The site on this Acidithiobacillus DUF192 domain-containing protein is built largely from loops rich in tryptophan and glycine, with a few charged groups among them. That poses a chemical problem: a binder must cover broad, greasy rings while leaving the polar atoms beside them with partners. The starting point was a 63-residue minibinder with two helices and a loop at its tail. Every structure and binding outcome described here was computed, not measured.

Target: MSRPGSIWRGGQCLWPRARIADDALSRAWGLLGKHRLEPEQALWLTPCAGVHMWGMRFPLDLLWLDAHGRILALREGLQPWRWAWPGQEGVVATVEAAAGSIERLGLAPGQDLEWRDAMAADLPPLAV

Starting binder: DLDMDKLSKEPKKLWDEYEKASEGEKEKAFKKFMKRSEEGVKQMEDYFKKQGYKNANEKNFFR

A model of the two together, with the target as the first chain:
């Protein structure tokens, strides 16, 4: 099963209700059976580069990340029953988010994202 | 030349069967969809390898 956490850009939490899928079963299951993602939700898939939307019911925005969490490429609004591949080397992880998230959050290649497990995400990044 | 409409035809038919299946038949129908989808994913991966994409390695699978 995927595991809960959050995804950050520097000191900013972009997705407080994220999940990470790092085994074959959780990656294969993905978002099947869901009718949407909320703006606070995302799925961090690792290892992952190619995405097919077979069996999906709603569109996604995709972020392709290198081993350091740097955004290498983006795809906006990948529709059900389509697919995408990043077309460049170095991708080791893919983030799936609600369609529109790239524009809403100002996401761009070169920005760095960080996964934080739920226990780490219970504290703000500047907590005392 | 990879034709996504052609490649998705059988997975889409099996997905429709899954959505219409009775509660007792849903698991079986879902497994059929997943099995056929894996075949299509392998075709996508083979296509990209033939096109020379270096990113198509075994550690970065389709989801």
């Amino acid at each position: 099963m995927s595991r809960p956490g959050s995804i950050w850009r520097g000191g900013q939490c972009l997705w407080p209700r994220a999940r990470i899928a790092d085994d074959a079963l959780s990656r294969a299951w993905g978002l099947l059976g869901k009718h949407r993602l909320e703006p606070e939700q995302a799925l961090w898939l690792t290892p992952c580069a190619g995405v097919h939307m077979w069996g999906m019911r709603f569109p996604l925005d995709l972020l392709w990340l290198d081993a350091h969490g740097r955004i290498l490429a983006l795809r906006e609004g990948l529709q059900p029953w389509r697919w995408a591949w990043p077309g460049q080397e170095g991708v080791v992880a893919t983030v799936e988010a609600a369609a529109g998230s790239i524009e809403r959050l100002g996401l761009a290649p070169g920005q760095d994202l960080e996964w934080r497990d739920a226990m780490a995400a219970d504290l703000p990044p500047l907590a005392v | 030349d990879l034709d996504m409409d052609k490649l998705s035809k059988e997975p889409k038919k099996l997905w429709d069967e899954y959505e219409k299946a009775s509660e007792g038949e849903k698991e079986k129908a879902f497994k059929k969809f997943m099995k056929r989808s894996e075949e299509g994913v392998k075709q996508m991966e083979d296509y990209f390898k033939k096109q020379g994409y270096k990113n198509a390695n075994e550690k970065n699978f389709f989801r």

In the starting model, both helices gathered around the target's Trp54, while the tail lay along target Gly50 to His52 and reached Trp83 and Trp85. All edits below were to the binder, each made on the best design so far and compared with it.

The first candidate, p.Leu7Ala/p.Ser37Phe, had a looser predicted hold on the target. Both positions faced the target's Trp54, one from each helix. Ala7 hardly reached it, and although Phe37 added contact with target His52, the binder's Ser8 and Met44 lost their packing against Trp54. Moving bulk between the helices may have disturbed the fit around that ring.

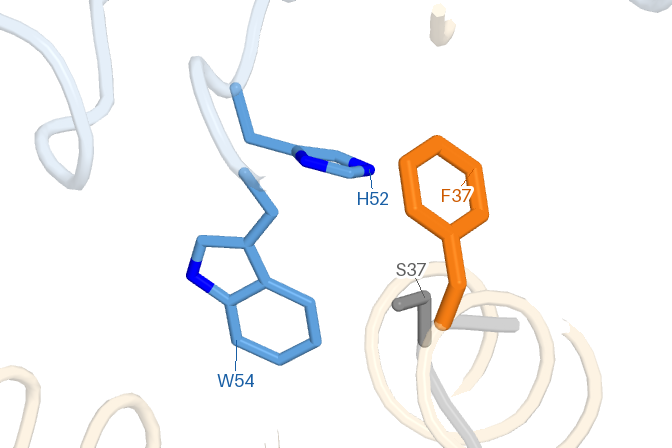
The p.Ser37Phe edit beside target His52 and Trp54, with the old side chain in gray, the new one in orange and target residues in blue. Here and below, any dashes link polar atoms that lie close in one sampled model; the discussion ignores those that don't recur across predictions.

For p.Asn55Ile/p.Phe62Thr, in the tail, the prediction was a loss in binding. Asn55 had touched target Trp85 and hydrogen-bonded to the Gln88 backbone; isoleucine, with no polar side-chain atoms, kept neither contact. Phe62 had covered target Gly50, Val51, Trp83 and Trp85, whereas threonine reached only Gly50. Either loss could have mattered.

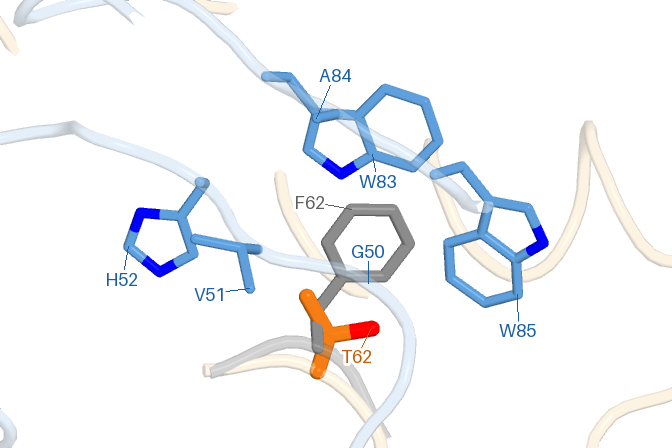
The p.Phe62Thr edit with target Gly50 to His52 and Trp83 to Trp85.

With p.Phe62Asn alone, modelled binding deteriorated. No reliable pose emerged, so the new contacts could not be read, but a small polar amide was probably a poor substitute for a ring on this hydrophobic patch.

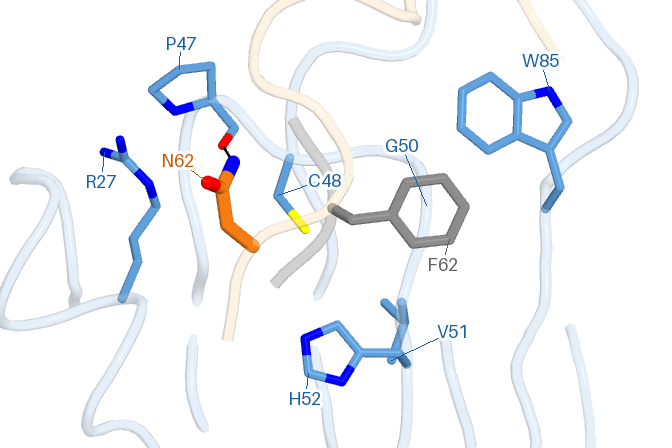
The p.Phe62Asn edit amid target residues including Gly50, Val51 and Trp85.

The predicted effect of p.Trp15Phe/p.Asn60Gln was neither stronger nor weaker binding. In the first helix, Phe15 kept tryptophan's contacts with target Gly55 and Trp81 but missed Leu32. In the tail, Gln60 gave up a hydrogen bond to the target's Val91 backbone and merely brushed Cys48 and Ala49. These losses appeared tolerable, and the starting design stayed in place.

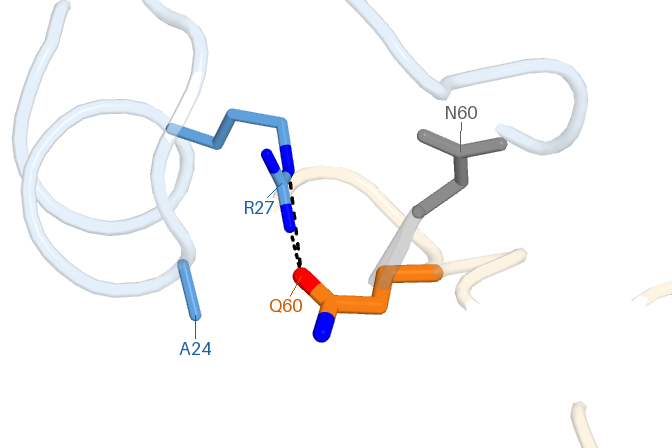
The p.Asn60Gln edit near target Ala24 and Arg27, with the old binder overlaid on the new pose.

The tail edit p.Ala56Lys was computed to be neutral for binding. Alanine had rested on target Trp85, and lysine found no lasting partner. Elsewhere, the binder's Glu58 gained contact with target Pro47 while Lys54 left target Glu89, possibly an even trade.

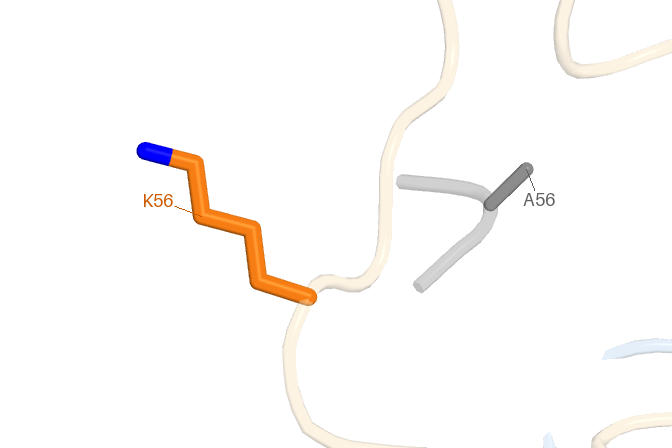
The p.Ala56Lys edit, with the old binder overlaid on the new pose and no target residue near enough to draw.

The interface of p.Tyr53Phe/p.Phe62Ile was predicted to be about as good as before. Phe53 extended tyrosine's contact with target Gly87 to Trp85 and Pro86, while Ile62 retained Gly50 and Trp85 but lost Val51 and Trp83. Unlike threonine or asparagine, isoleucine offered a fully hydrophobic side chain, though Phe53 may also have compensated.

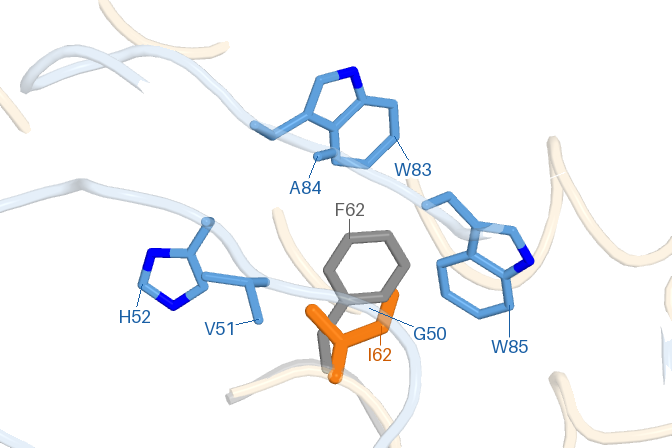
The p.Phe62Ile edit with target Gly50 to His52 and Trp83 to Trp85.

With p.Pro11Asn/p.Arg63Val, the modelled hold was neither firmer nor looser. Asn11 packed against target Trp54 as proline had. At the tail's tip, Val63 lost arginine's salt bridge to target Glu96 but kept backbone hydrogen bonds with Gly50 and His52, which need no particular side chain. New hydrogen bonds from the binder's Ser8 to target Trp54 and the Trp81 backbone may have offset the loss.

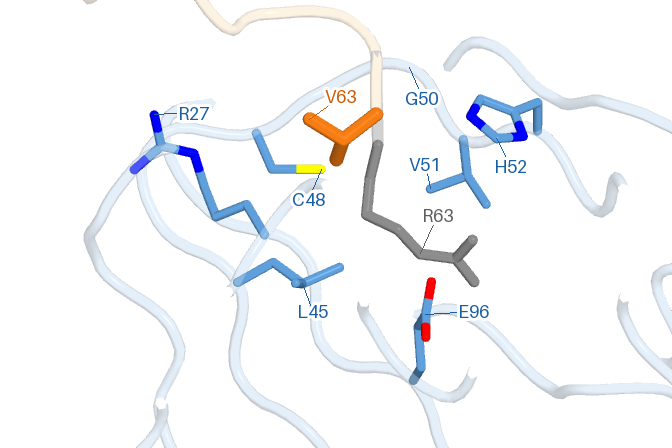
The p.Arg63Val edit among target residues including Gly50, His52 and Glu96.

For p.Trp15Thr, the computed result was a loss in binding. Tryptophan had spanned target Leu32, Gly55 and Trp81, and with threonine the complex had no dependable pose. Since phenylalanine had been tolerated here, the position probably needed a large hydrophobic face.

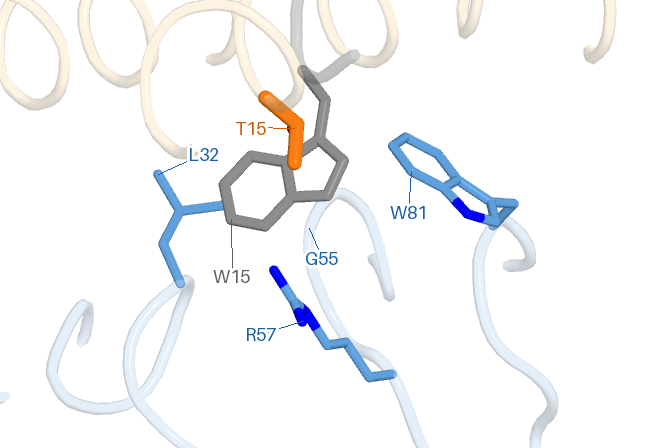
The p.Trp15Thr edit with target Leu32, Gly55, Arg57 and Trp81.

Predicted binding held steady with p.Leu7Phe/p.Lys59Val. Phe7 packed against target Trp54 just as leucine had, reaching nothing new. Position 59, in the tail, only grazed the target, at Pro47 and Cys48 before and Gly50 after. The starting design remained the best design so far.

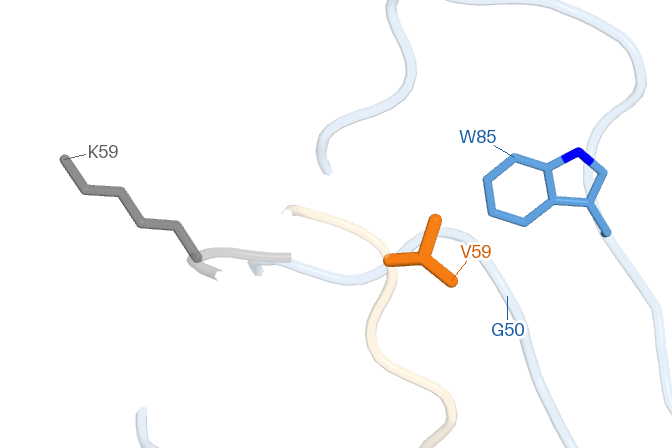
The p.Lys59Val edit near target Gly50 and Trp85, with the old binder overlaid on the new pose.

The predicted effect of p.Met4Phe was much stronger binding. Near the start of the first helix, methionine had touched target Trp54 and Trp83. Phenylalanine kept both and added His52, Trp81 and Arg82, while the binder's Ser8 gained a hydrogen bond to Trp54. A flat, rigid ring seemed to fill this aromatic hollow better than a flexible chain. The edit was carried forward.

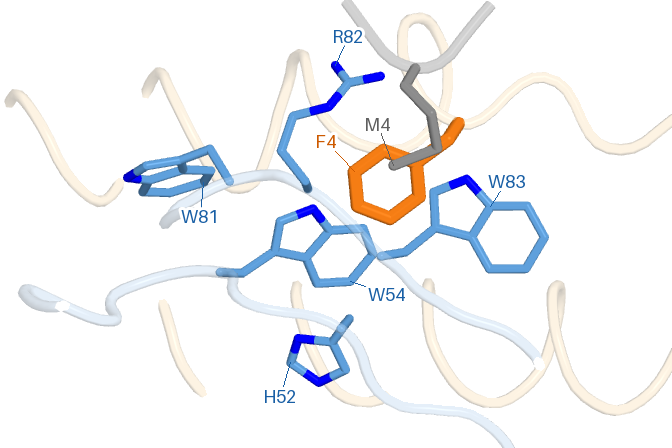
The p.Met4Phe edit with target His52, Trp54, Trp81, Arg82 and Trp83.

In the second helix, p.Met44Gln was computed to be strongly destabilizing for binding. Methionine had packed against target His52 and Trp54; glutamine only skimmed His52 and Trp83. The two side chains are similar in length, so polarity was the likely problem, since an amide is costly to bury without hydrogen-bond partners. Met44 stayed.

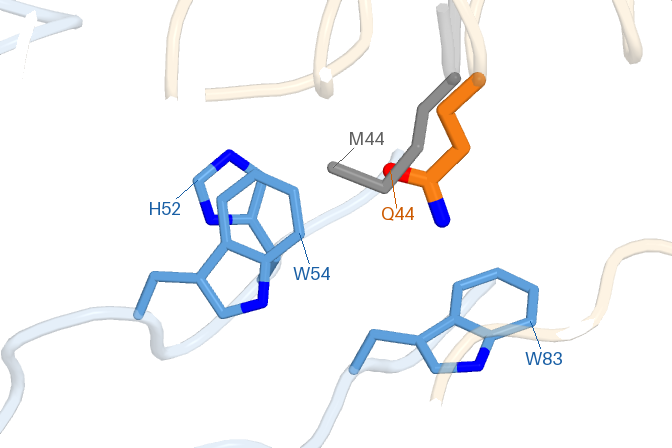
The p.Met44Gln edit with target His52, Trp54 and Trp83.

The interface of p.Phe30Met/p.Glu58Phe was predicted to be better. In the second helix, Met30 kept phenylalanine's contact with target Leu32. In the tail, Glu58 had lacked a steady partner, but Phe58 covered target Gly50, Val51, Trp83 and Trp85. The pose shifted, with the binder's Phe62 leaving most of that patch and Asn57 forming backbone hydrogen bonds with target Ala49 and Gly50. The new ring was a plausible cause, though neither edit was tested alone. Both were carried forward.

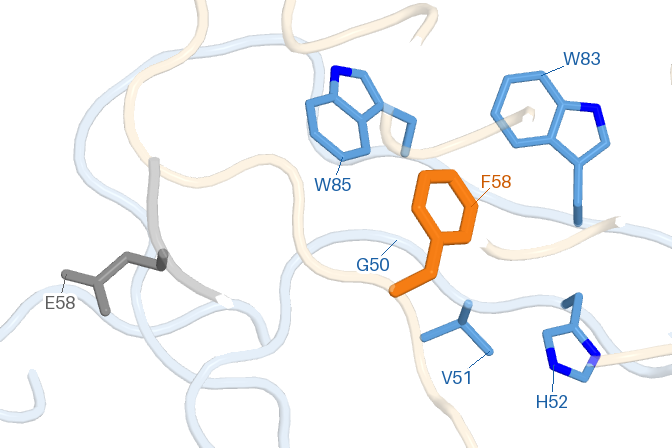
The p.Glu58Phe edit with target Gly50, Val51, His52, Trp83 and Trp85, with the old binder overlaid on the new pose.

With p.Arg63Lys, the predicted hold was about the same. In the shifted pose, arginine had only brushed target Asp23 and Ala24, and lysine made no consistent contact, so there seemed little to lose. Arg63 stayed.

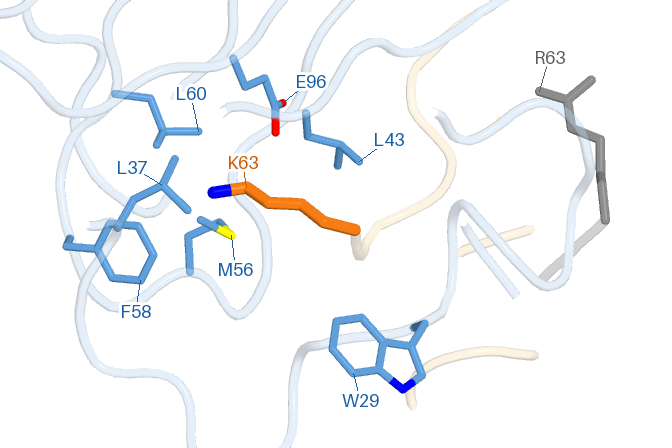
The p.Arg63Lys edit with target residues including Trp29, Met56 and Glu96, with the old binder overlaid on the new pose.

For p.Phe33Leu/p.Gly52Val, the prediction was a large loss in binding. From the second helix, Phe33 had bridged target Leu32 and Trp54; leucine held neither. In the tail, Val52 packed against target Gln88, where glycine had only grazed Glu89. The pose moved, and the binder's Tyr53 came away from target Trp85 and Gln88. The missing ring or a stiffer loop could have been responsible, and a new salt bridge from binder Asp5 to target Arg82 did not make up the difference.

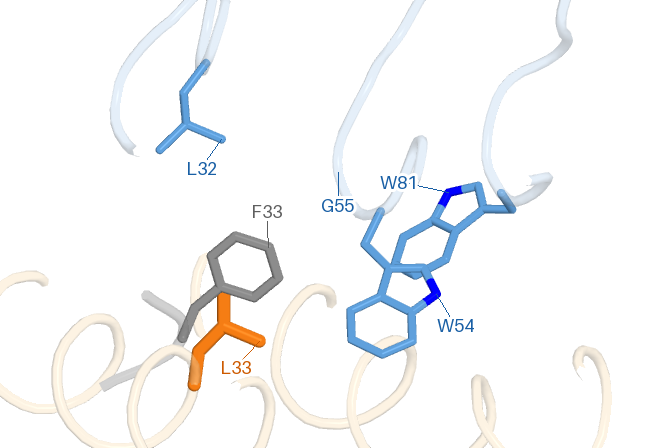
The p.Phe33Leu edit with target Leu32, Trp54, Gly55 and Trp81.

Modelled binding deteriorated with p.Met30Ile/p.Phe58Gln. Ile30 still touched target Leu32, but Gln58 gave up the whole patch that phenylalanine had covered and just skimmed target Pro47. The pose shifted again. This fitted a need for hydrophobic cover there, although the paired edit left the cause uncertain.

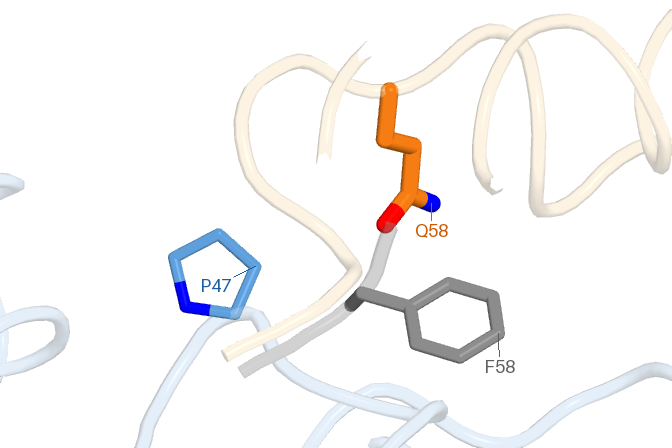
The p.Phe58Gln edit near target Pro47, with the old binder overlaid on the new pose.

The computed effect of p.Phe4Met was weaker binding. Methionine touched only target Trp83, giving up His52, Trp54, Trp81 and Arg82, and the binder's Ser8 lost its hydrogen bond to Trp54. This reversal supported the value of the ring even with the tail rearranged.

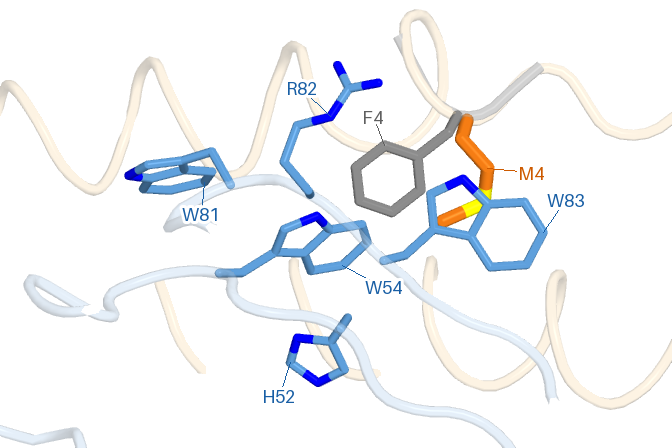
The p.Phe4Met edit with target His52, Trp54, Trp81, Arg82 and Trp83.

The best design overall was p.Met4Phe/p.Phe30Met/p.Glu58Phe, with a confidently modelled interface and predicted binding far better than at the start.

Its sequence: DLDFDKLSKEPKKLWDEYEKASEGEKEKAMKKFMKRSEEGVKQMEDYFKKQGYKNANFKNFFR

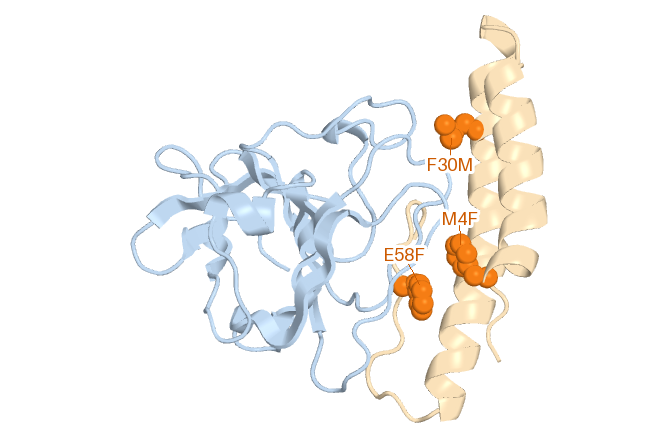
The whole final complex, with the target in pale blue, the binder in pale orange and side chains that differ from the start as orange spheres.

For this target, the predictions favor hydrophobic cover over its tryptophans. The clearest preferences are phenylalanine at binder position 4, among target His52, Trp54, Trp81 and Trp83; a large aromatic at 15, against target Gly55 and Trp81; and nonpolar methionine at 44, against target His52 and Trp54. They also favor a sizeable hydrophobic side chain on the target's Gly50, Val51, Trp83 and Trp85 patch, supplied first from position 62 and later from 58, with the tail's backbone hydrogen-bonding alongside. Paired edits more tentatively support keeping Phe33 and Gly52, whereas position 63 appears permissive. The things to avoid are polar side chains at the hydrophobic anchors and trading away packing around target Trp54 for a new contact nearby.